Notes on a minibinder for a Haloarcula transcriptional regulator

The target is a transcriptional regulator from the salt-loving archaeon Haloarcula, and the sequence used may be just one domain of it. The site combines helices near the start of the chain with a helix and loop near its end, and mixes hydrophobic and charged side chains.

Target sequence: MSGVDVWQRVLRSLEHPVRRRLLVALLDHNPQSEVVAIPDDVREGRVDPETLQVELEHVHLPLLRSHGYIAWDEGRGQVTTGPSFEEIRPVLELFEGHRDDIPDGWR

Starting binder, 71 residues: PEAFKKALQKAYERMKRENDYSERELKALEKARKMIRENPELLMVDGYSDEELEEAAEIRLRLFMIILLSN

Predicted starting complex, target first:
């Protein structure tokens, strides 16, 4: 597995704020409810909660699972760190340590 | 390590020259370069040729910009 492939998986995983929120939550503790990934954007009607849930279950969770970053218990709506989580952990810690320097927060 | 830092600077300069970035985008690119440069051990590059190193640096710069610009 080349270093380029690793980096593409990491950055694909972090391109969307929903995926960043979930992975950072798992950095703190396991397990997490899958809905922890859903942003608190209820104000101003930016995103429909039902649409977010569909995207979470059909796009975000499958993507992260395919990279080995999470394990997903669909029946319970819960996620844990996956077998490759240590691959992405250093990048998560880097961005979390710079959280105050990122406009509008990175997650 | 030192070869990657050289490749990172080259990719950074080329991206600045070849793209018409806004001021916000330029700041994000500069921060991406700094974050990557200060944490080379977190950015696995073992076994790359010089040409592959510059490509790897550009990929990282573009993707870190995406993260820094998203909200």
């Amino acid at each position: 597995m080349s270093g380029v492939d690793v980096w593409q998986r990491v950055l694909r995983s972090l391109e969307h704020p929903v995926r960043r929120r979930l992975l950072v939550a798992l950095l703190d503790h396991n397990p997490q409810s899958e809905v922890v990934a859903i942003p608190d954007d209820v104000r101003e009607g930016r995103v429909d909660p039902e649409t977010l849930q569909v995207e979470l279950e059909h796009v975000h969770l499958p993507l992260l699972r395919s990279h080995g970053y999470i394990a997903w218990d669909e029946g319970r709506g819960q996620v844990t760190t996956g077998p490759s989580f240590e691959e992405i952990r250093p990048v998560l810690e880097l961005f979390e340590g710079h959280r105050d320097d990122i406009p509008d927060g990175w997650r | 390590p030192e070869a990657f830092k050289k490749a990172l600077q080259k990719a950074y300069e080329r991206m600045k020259r070849e793209n018409d970035y806004s001021e916000r985008e330029l700041k994000a690119l500069e921060k991406a370069r700094k974050m990557i440069r200060e944490n080379p051990e977190l950015l696995m590059v073992d076994g790359y040729s010089d040409e592959e190193l510059e490509e790897a640096a550009e990929i990282r710069l573009r993707l870190f910009m995406i993260i820094l610009l998203s909200n």

All structures and outcomes here are model-based predictions, and none has been checked by experiment. Each trial is made on the baseline, the best design so far.

Trial 1 is L42V, in the loop before the binder's third helix, where Leu42 rests against target Pro90 and Leu94. With this change, the binder's hold is predicted to tighten greatly, and the variant becomes the baseline. Val42 touches target Trp7, Pro90 and Val91, and binder Glu55 and Leu63 pick up target Val4 and Phe95. Valine's shape probably lets the loop settle better against this hydrophobic patch.

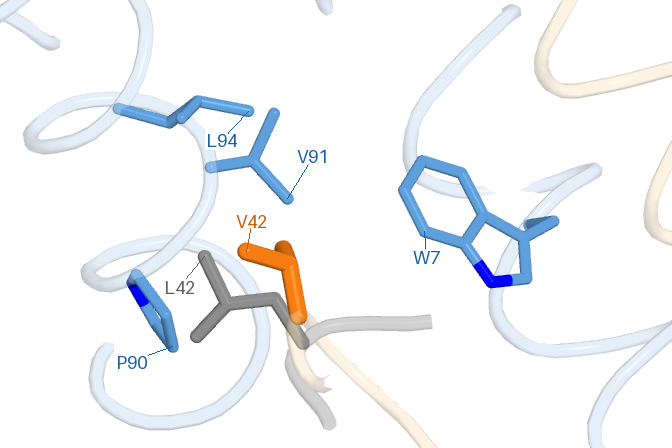
L42V beside target Trp7, Pro90, Val91 and Leu94, with the old side chain gray, the new one orange and target residues blue. The close-ups each come from a single predicted structure, whose polar contacts are dashed; the text goes by what most predictions agree on, which may be fewer bonds.

Trial 2 is L68V, near the end of the third helix, where Leu68 contacts target Ile102. The variant is predicted to bind far less tightly than the baseline and is dropped. No reliable bound arrangement emerges, so the cause is uncertain, but valine has less reach and suits a helix less well.

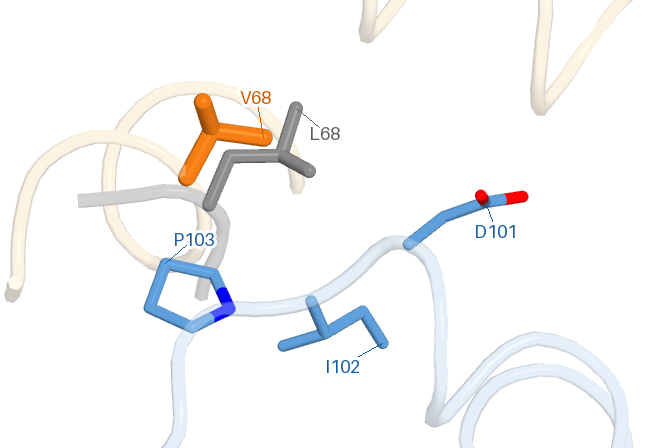
L68V with target Asp101, Ile102 and Pro103.

Trial 3 is N39F/F64L. Binder Asn39, in the loop, touches target Leu94, while Phe64, in the third helix, lies against target Leu94 and Phe95. For predicted binding, the pair is highly detrimental, and it is discarded. The binder cannot be placed with confidence, and the loss cannot be assigned to either change.

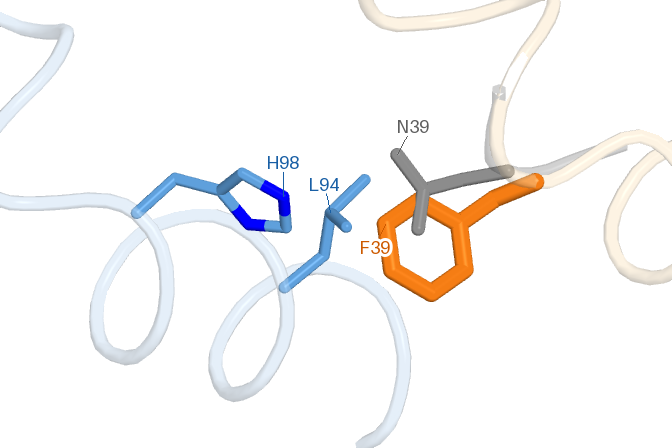
N39F near target Leu94 and His98, with the variant overlaid on the earlier pose.

Trial 4 is F64S, altering only the binder ring that meets target Leu94 and Phe95. The change is computed to be strongly unfavorable and is not kept. Again the placement is unreliable. A small polar serine presumably cannot cover the hydrophobic surface that phenylalanine does.

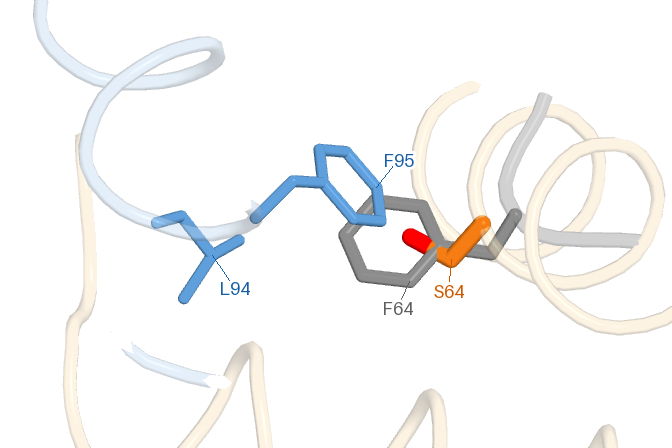
F64S with target Leu94 and Phe95.

Trial 5 is L43V. In the baseline, this binder loop leucine spans target Val6, Trp7, Glu87 and Val91. When valine is introduced, predicted binding declines sharply, so Leu43 stays. Val43 makes no consistent contact, and binder Ile59 and Leu63 lose target Leu11 and Phe95. The shortening that helped next door seems to leave this side chain out of reach.

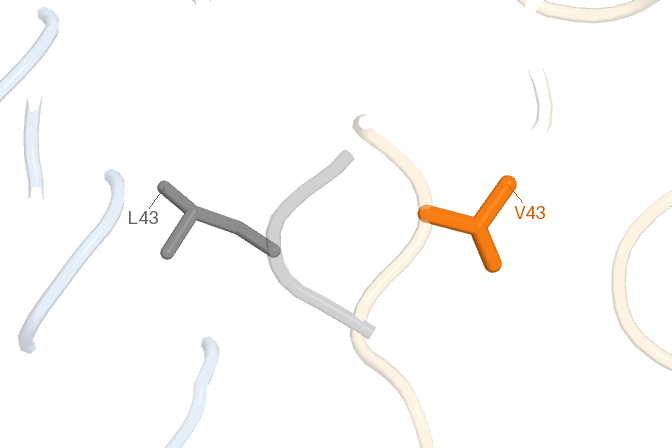
L43V, with the old binder overlaid on the new pose and no target residue near enough to draw.

Trial 6 is L43F, putting a ring in place of the same leucine. With it, the modelled hold loosens greatly, and the baseline stands. Phe43 reaches target Trp7 and Leu94 but gives up Val6, Glu87 and Val91. Since a smaller and a larger hydrophobic residue both fare badly, the position probably depends on leucine's particular fit.

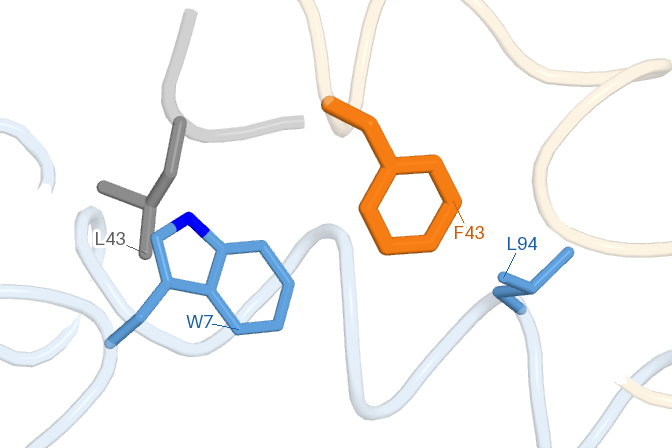
L43F with target Trp7 and Leu94, the old binder overlaid on the new pose.

Trial 7 is I59P, in the third helix, where Ile59 sits against target Trp7, Gln8 and Leu11. This variant is expected to bind much more weakly and is set aside. Pro59 only grazes target Trp7, and the binder shifts position. Proline lacks isoleucine's hydrophobic reach and cannot donate a helical backbone hydrogen bond, so both packing and helix shape may suffer.

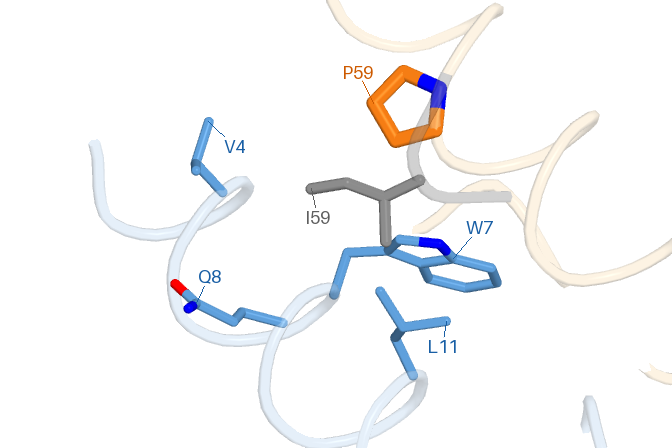
I59P with target Val4, Trp7, Gln8 and Leu11.

Trial 8 is E2S/M35L. Binder Glu2, in the first helix, has no lasting contact with the target, and Met35, in the second, touches target His98 and Ile102. As far as predicted binding goes, the pair is beneficial, and both changes enter the baseline. Ser2 also stays clear of the target, while Leu35 keeps His98 but not Ile102. The contacts do not explain the gain, and neither change is tested alone.

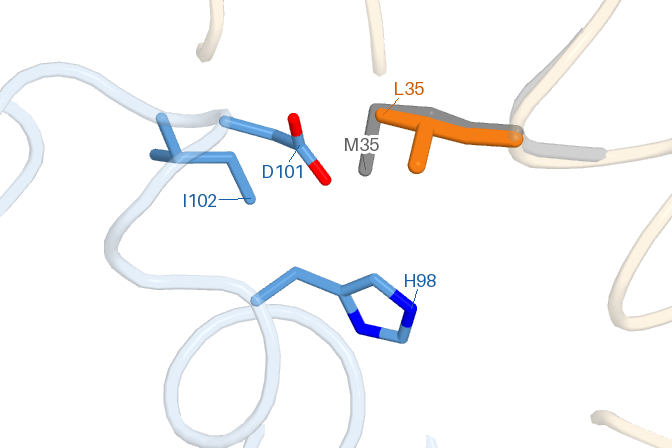
M35L with target His98, Asp101 and Ile102.

Trial 9 is V42L, restoring the original loop residue where binder Val42 now touches target Trp7, Pro90, Val91 and Leu94. The change is predicted to be very unfavorable, so valine remains. Leu42 keeps only Trp7 and Leu94, and neighboring binder Leu43 loses target Trp7 and Val91. As in trial 1, leucine appears to seat the loop poorly.

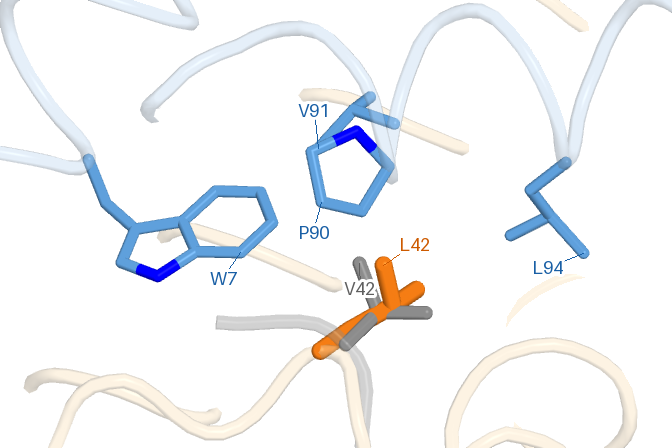
V42L with target Trp7, Pro90, Val91 and Leu94.

Trial 10 is E52Y, early in the third helix, where Glu52 touches target Val4. With tyrosine introduced, computed binding falls steeply, and the change is rejected. Tyr52 finds no stable partner, and binder Glu55 also loses target Val4, although Tyr48 gains it. The bulky ring may disturb this edge of the interface, but the contacts hardly account for so large a loss.

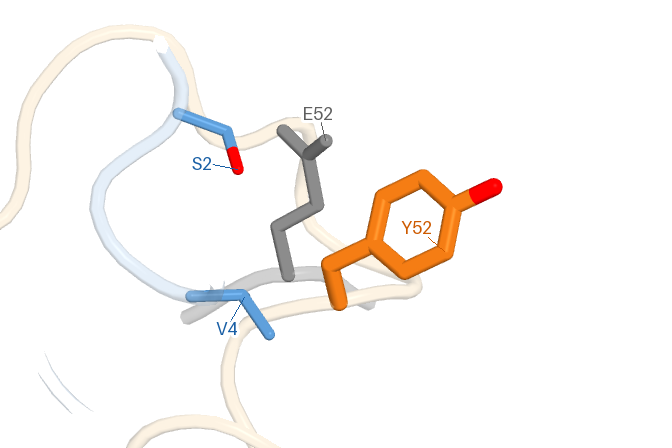
E52Y with target Ser2 and Val4.

Trial 11 is R60I, in the third helix, where Arg60 lies against target Trp7. Provided isoleucine is present, the hold is predicted to tighten, and this becomes the baseline. Ile60 still touches Trp7. Binder Met44 now contacts target Val6 and Trp7, and its backbone hydrogen-bonds to the latter, while Leu43 loses target Val91. A compact, uncharged neighbor may suit the tryptophan ring and leave room for the loop to approach.

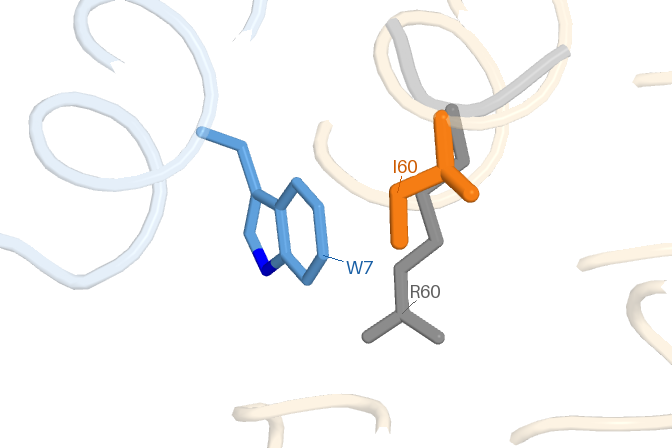
R60I with target Trp7.

Trial 12 is V42R. In this baseline, binder Val42 touches only target Leu94. The variant is predicted to bind about as tightly, and the baseline is unchanged. Arg42 keeps Leu94 and forms a salt bridge with target Glu93, for no net gain. Length alone is therefore unlikely to be leucine's problem here, since a longer, flexible chain can apparently extend to a polar partner.

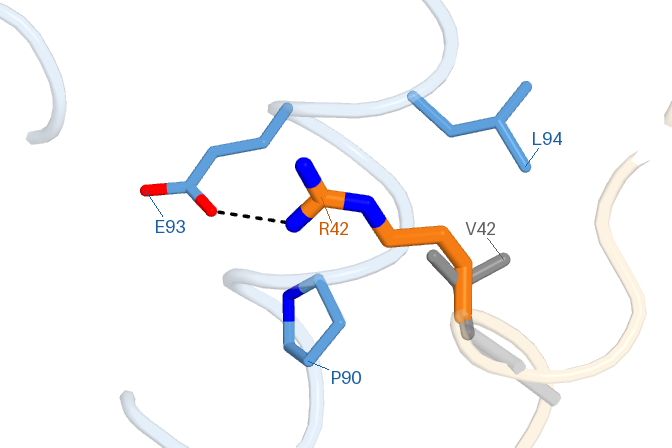
V42R with target Pro90, Glu93 and Leu94.

Trial 13 is I59D/I67L, both in the third helix. Ile59 contacts target Trp7, Gln8 and Leu11, and Ile67 contacts target Arg20, Phe95, Ile102 and Trp106. For modelled binding, the pair is severely detrimental and is not carried forward. Asp59 just brushes Leu11, and Leu67 loses Ile102. A charge against a hydrophobic patch is a plausible cause, though the two effects cannot be separated.

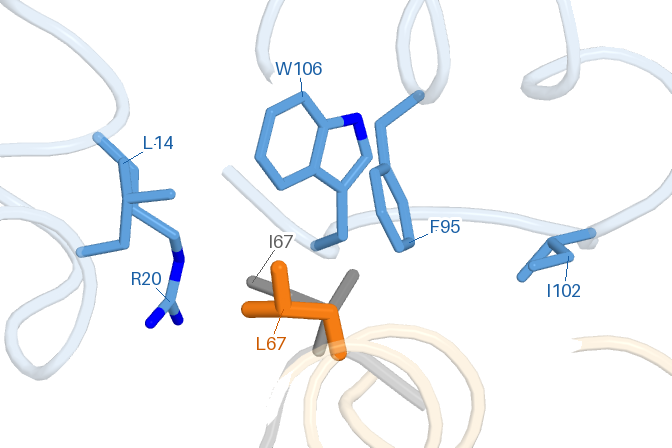
I67L with target Leu14, Arg20, Phe95, Ile102 and Trp106.

Trial 14 is Y48F, removing the hydroxyl from a binder loop tyrosine that touches target Gly3 and hydrogen-bonds to its backbone. The change is computed to be neutral and is not adopted. Phe48 lies against target Gly3, Val4 and Trp7. Either the hydrogen bond is worth little or the added packing offsets its loss.

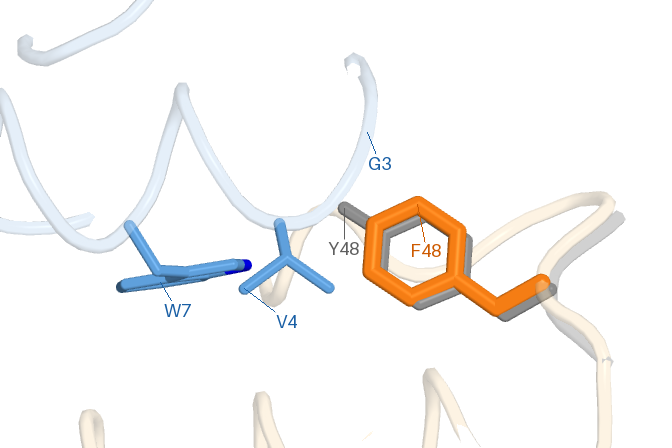
Y48F with target Gly3, Val4 and Trp7.

Trial 15 is S70Y, in the binder's tail, where Ser70 hydrogen-bonds to target Arg20 and touches Trp106. When tyrosine is introduced, predicted binding drops markedly, so serine stays. Tyr70 scarcely reaches Arg20, and binder Asn71 loses its backbone hydrogen bond with target Gly105. The ring is probably too large for a spot where serine sits close to both partners.

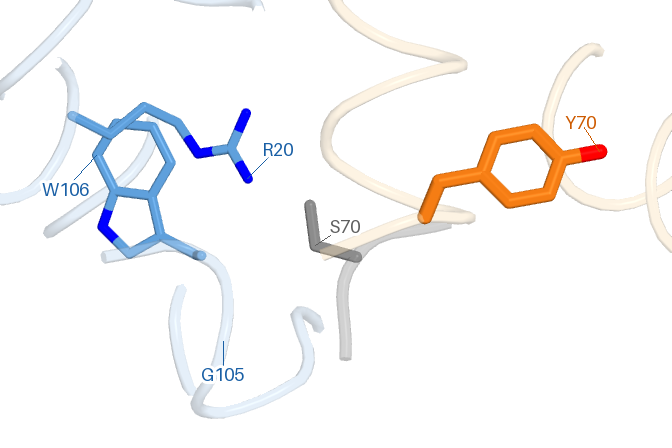
S70Y with target Arg20, Gly105 and Trp106.

Trial 16 is I67W/S70E. Binder Ile67 sits among target Arg20, Phe95, Ile102 and Trp106, and Ser70 meets Arg20 and Trp106. With both changes, the hold is expected to loosen greatly, and neither is kept. Trp67 trades Ile102 and Trp106 for target Leu14 and Leu92, and Glu70 forms a salt bridge with Arg20. Binder Lys31 and Leu35 both lose target Asp101. Together, the larger side chains may push the binder away from the target's terminal loop.

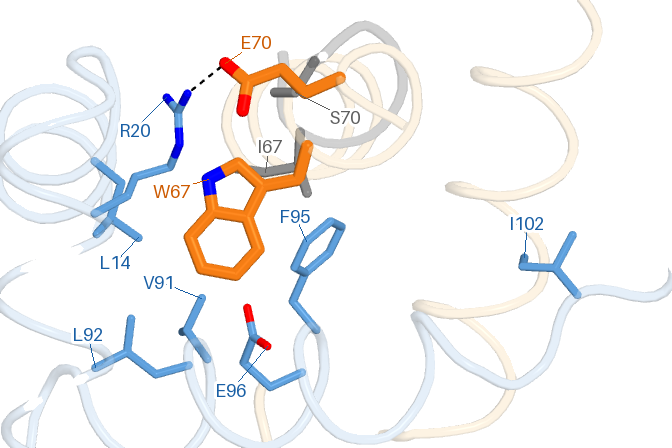
I67W/S70E with target Leu14, Arg20, Val91, Leu92, Phe95, Glu96 and Ile102.

Trial 17 is Y48A, removing the whole binder ring beside target Gly3. The variant's predicted affinity is about that of the baseline, which is retained. Ala48 has no persistent contact, and binder Met44 loses target Val6 and Trp7, while Leu43 and Val45 gain target Leu94 and Gly3. The loop seems able to compensate, making the ring dispensable and suggesting that Met44's contacts are not essential either.

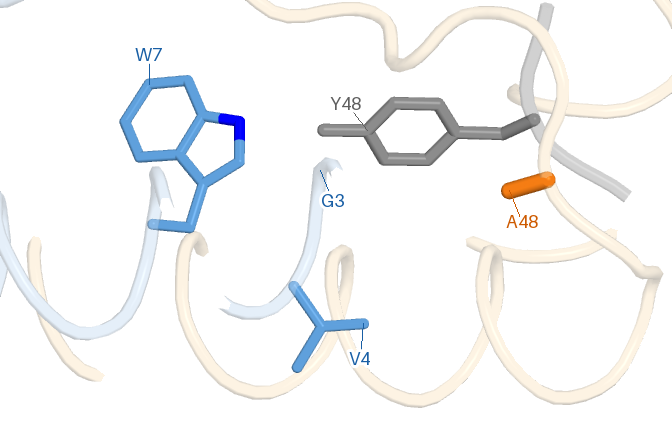
Y48A with target Gly3, Val4 and Trp7.

Trial 18 is V42S/I59A. Binder Val42 touches target Leu94, and Ile59 covers target Trp7, Gln8 and Leu11. In terms of predicted binding, the pair is highly detrimental, and it is dropped. Ser42 makes no regular contact, and Ala59 keeps only Trp7. Lost hydrophobic packing is the likely reason, though each change's share is unknown.

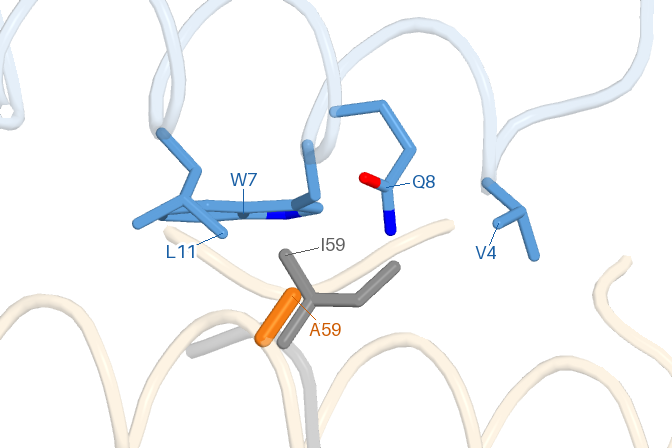
I59A with target Val4, Trp7, Gln8 and Leu11.

Trial 19 is L35A, in the second helix, where Leu35 touches target His98 and Asp101. The change is predicted to be strongly unfavorable, and leucine stays. Ala35 retains only His98, and binder Lys31 loses its hydrogen bond to the backbone of target Asp101. Alanine is probably too small to support this side of the interface as methionine or leucine can.

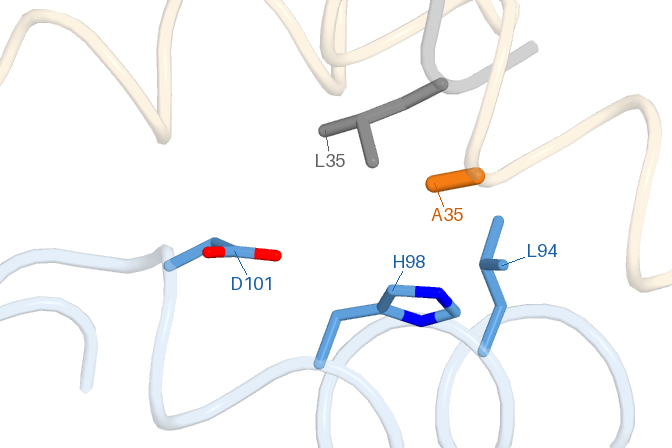
L35A with target Leu94, His98 and Asp101.

The best design is the one from trial 11, carrying E2S/M35L/L42V/R60I. It is predicted to bind far better than the starting binder, and its interface is modelled with confidence.

Final sequence: PSAFKKALQKAYERMKRENDYSERELKALEKARKLIRENPEVLMVDGYSDEELEEAAEIILRLFMIILLSN

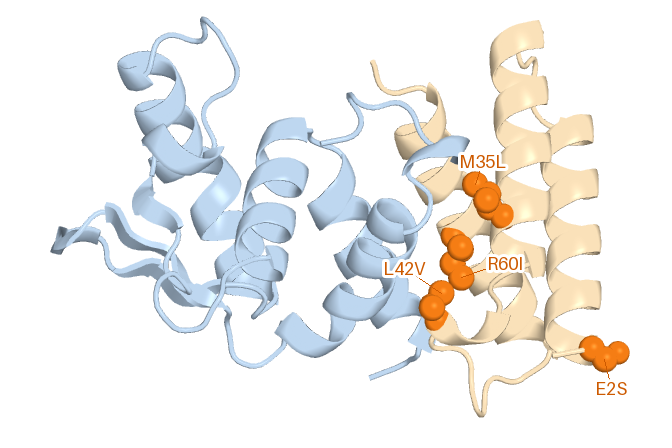
The final complex, with the target pale blue, the binder pale orange and side chains that differ from the start as orange spheres.

The predictions favor a binder whose third helix lays hydrophobic side chains across the target: Ile59 and Ile60 at target Trp7, Leu63 at Leu11 and Leu14, Phe64 at Leu94 and Phe95, and Ile67 and Leu68 at Ile102. Of these, binder positions 59, 60, 64 and 68 have support from single changes, whereas 63 is untested and 67 changes only in pairs. In the binder loop, the predictions favor leucine at 43 and valine at 42, where arginine is also tolerated, while position 48 is permissive. They also favor a sizeable hydrophobic residue at binder position 35, against target His98, and a small hydrogen-bonding serine at 70, beside target Arg20.

The changes they disfavor include shrinking binder positions 35, 43, 64 or 68, returning leucine to 42, putting proline at 59, and placing aromatic rings at 43, 52 or 70. Neither variant with a new salt bridge improves predicted binding, so close hydrophobic fit appears to matter most on this surface.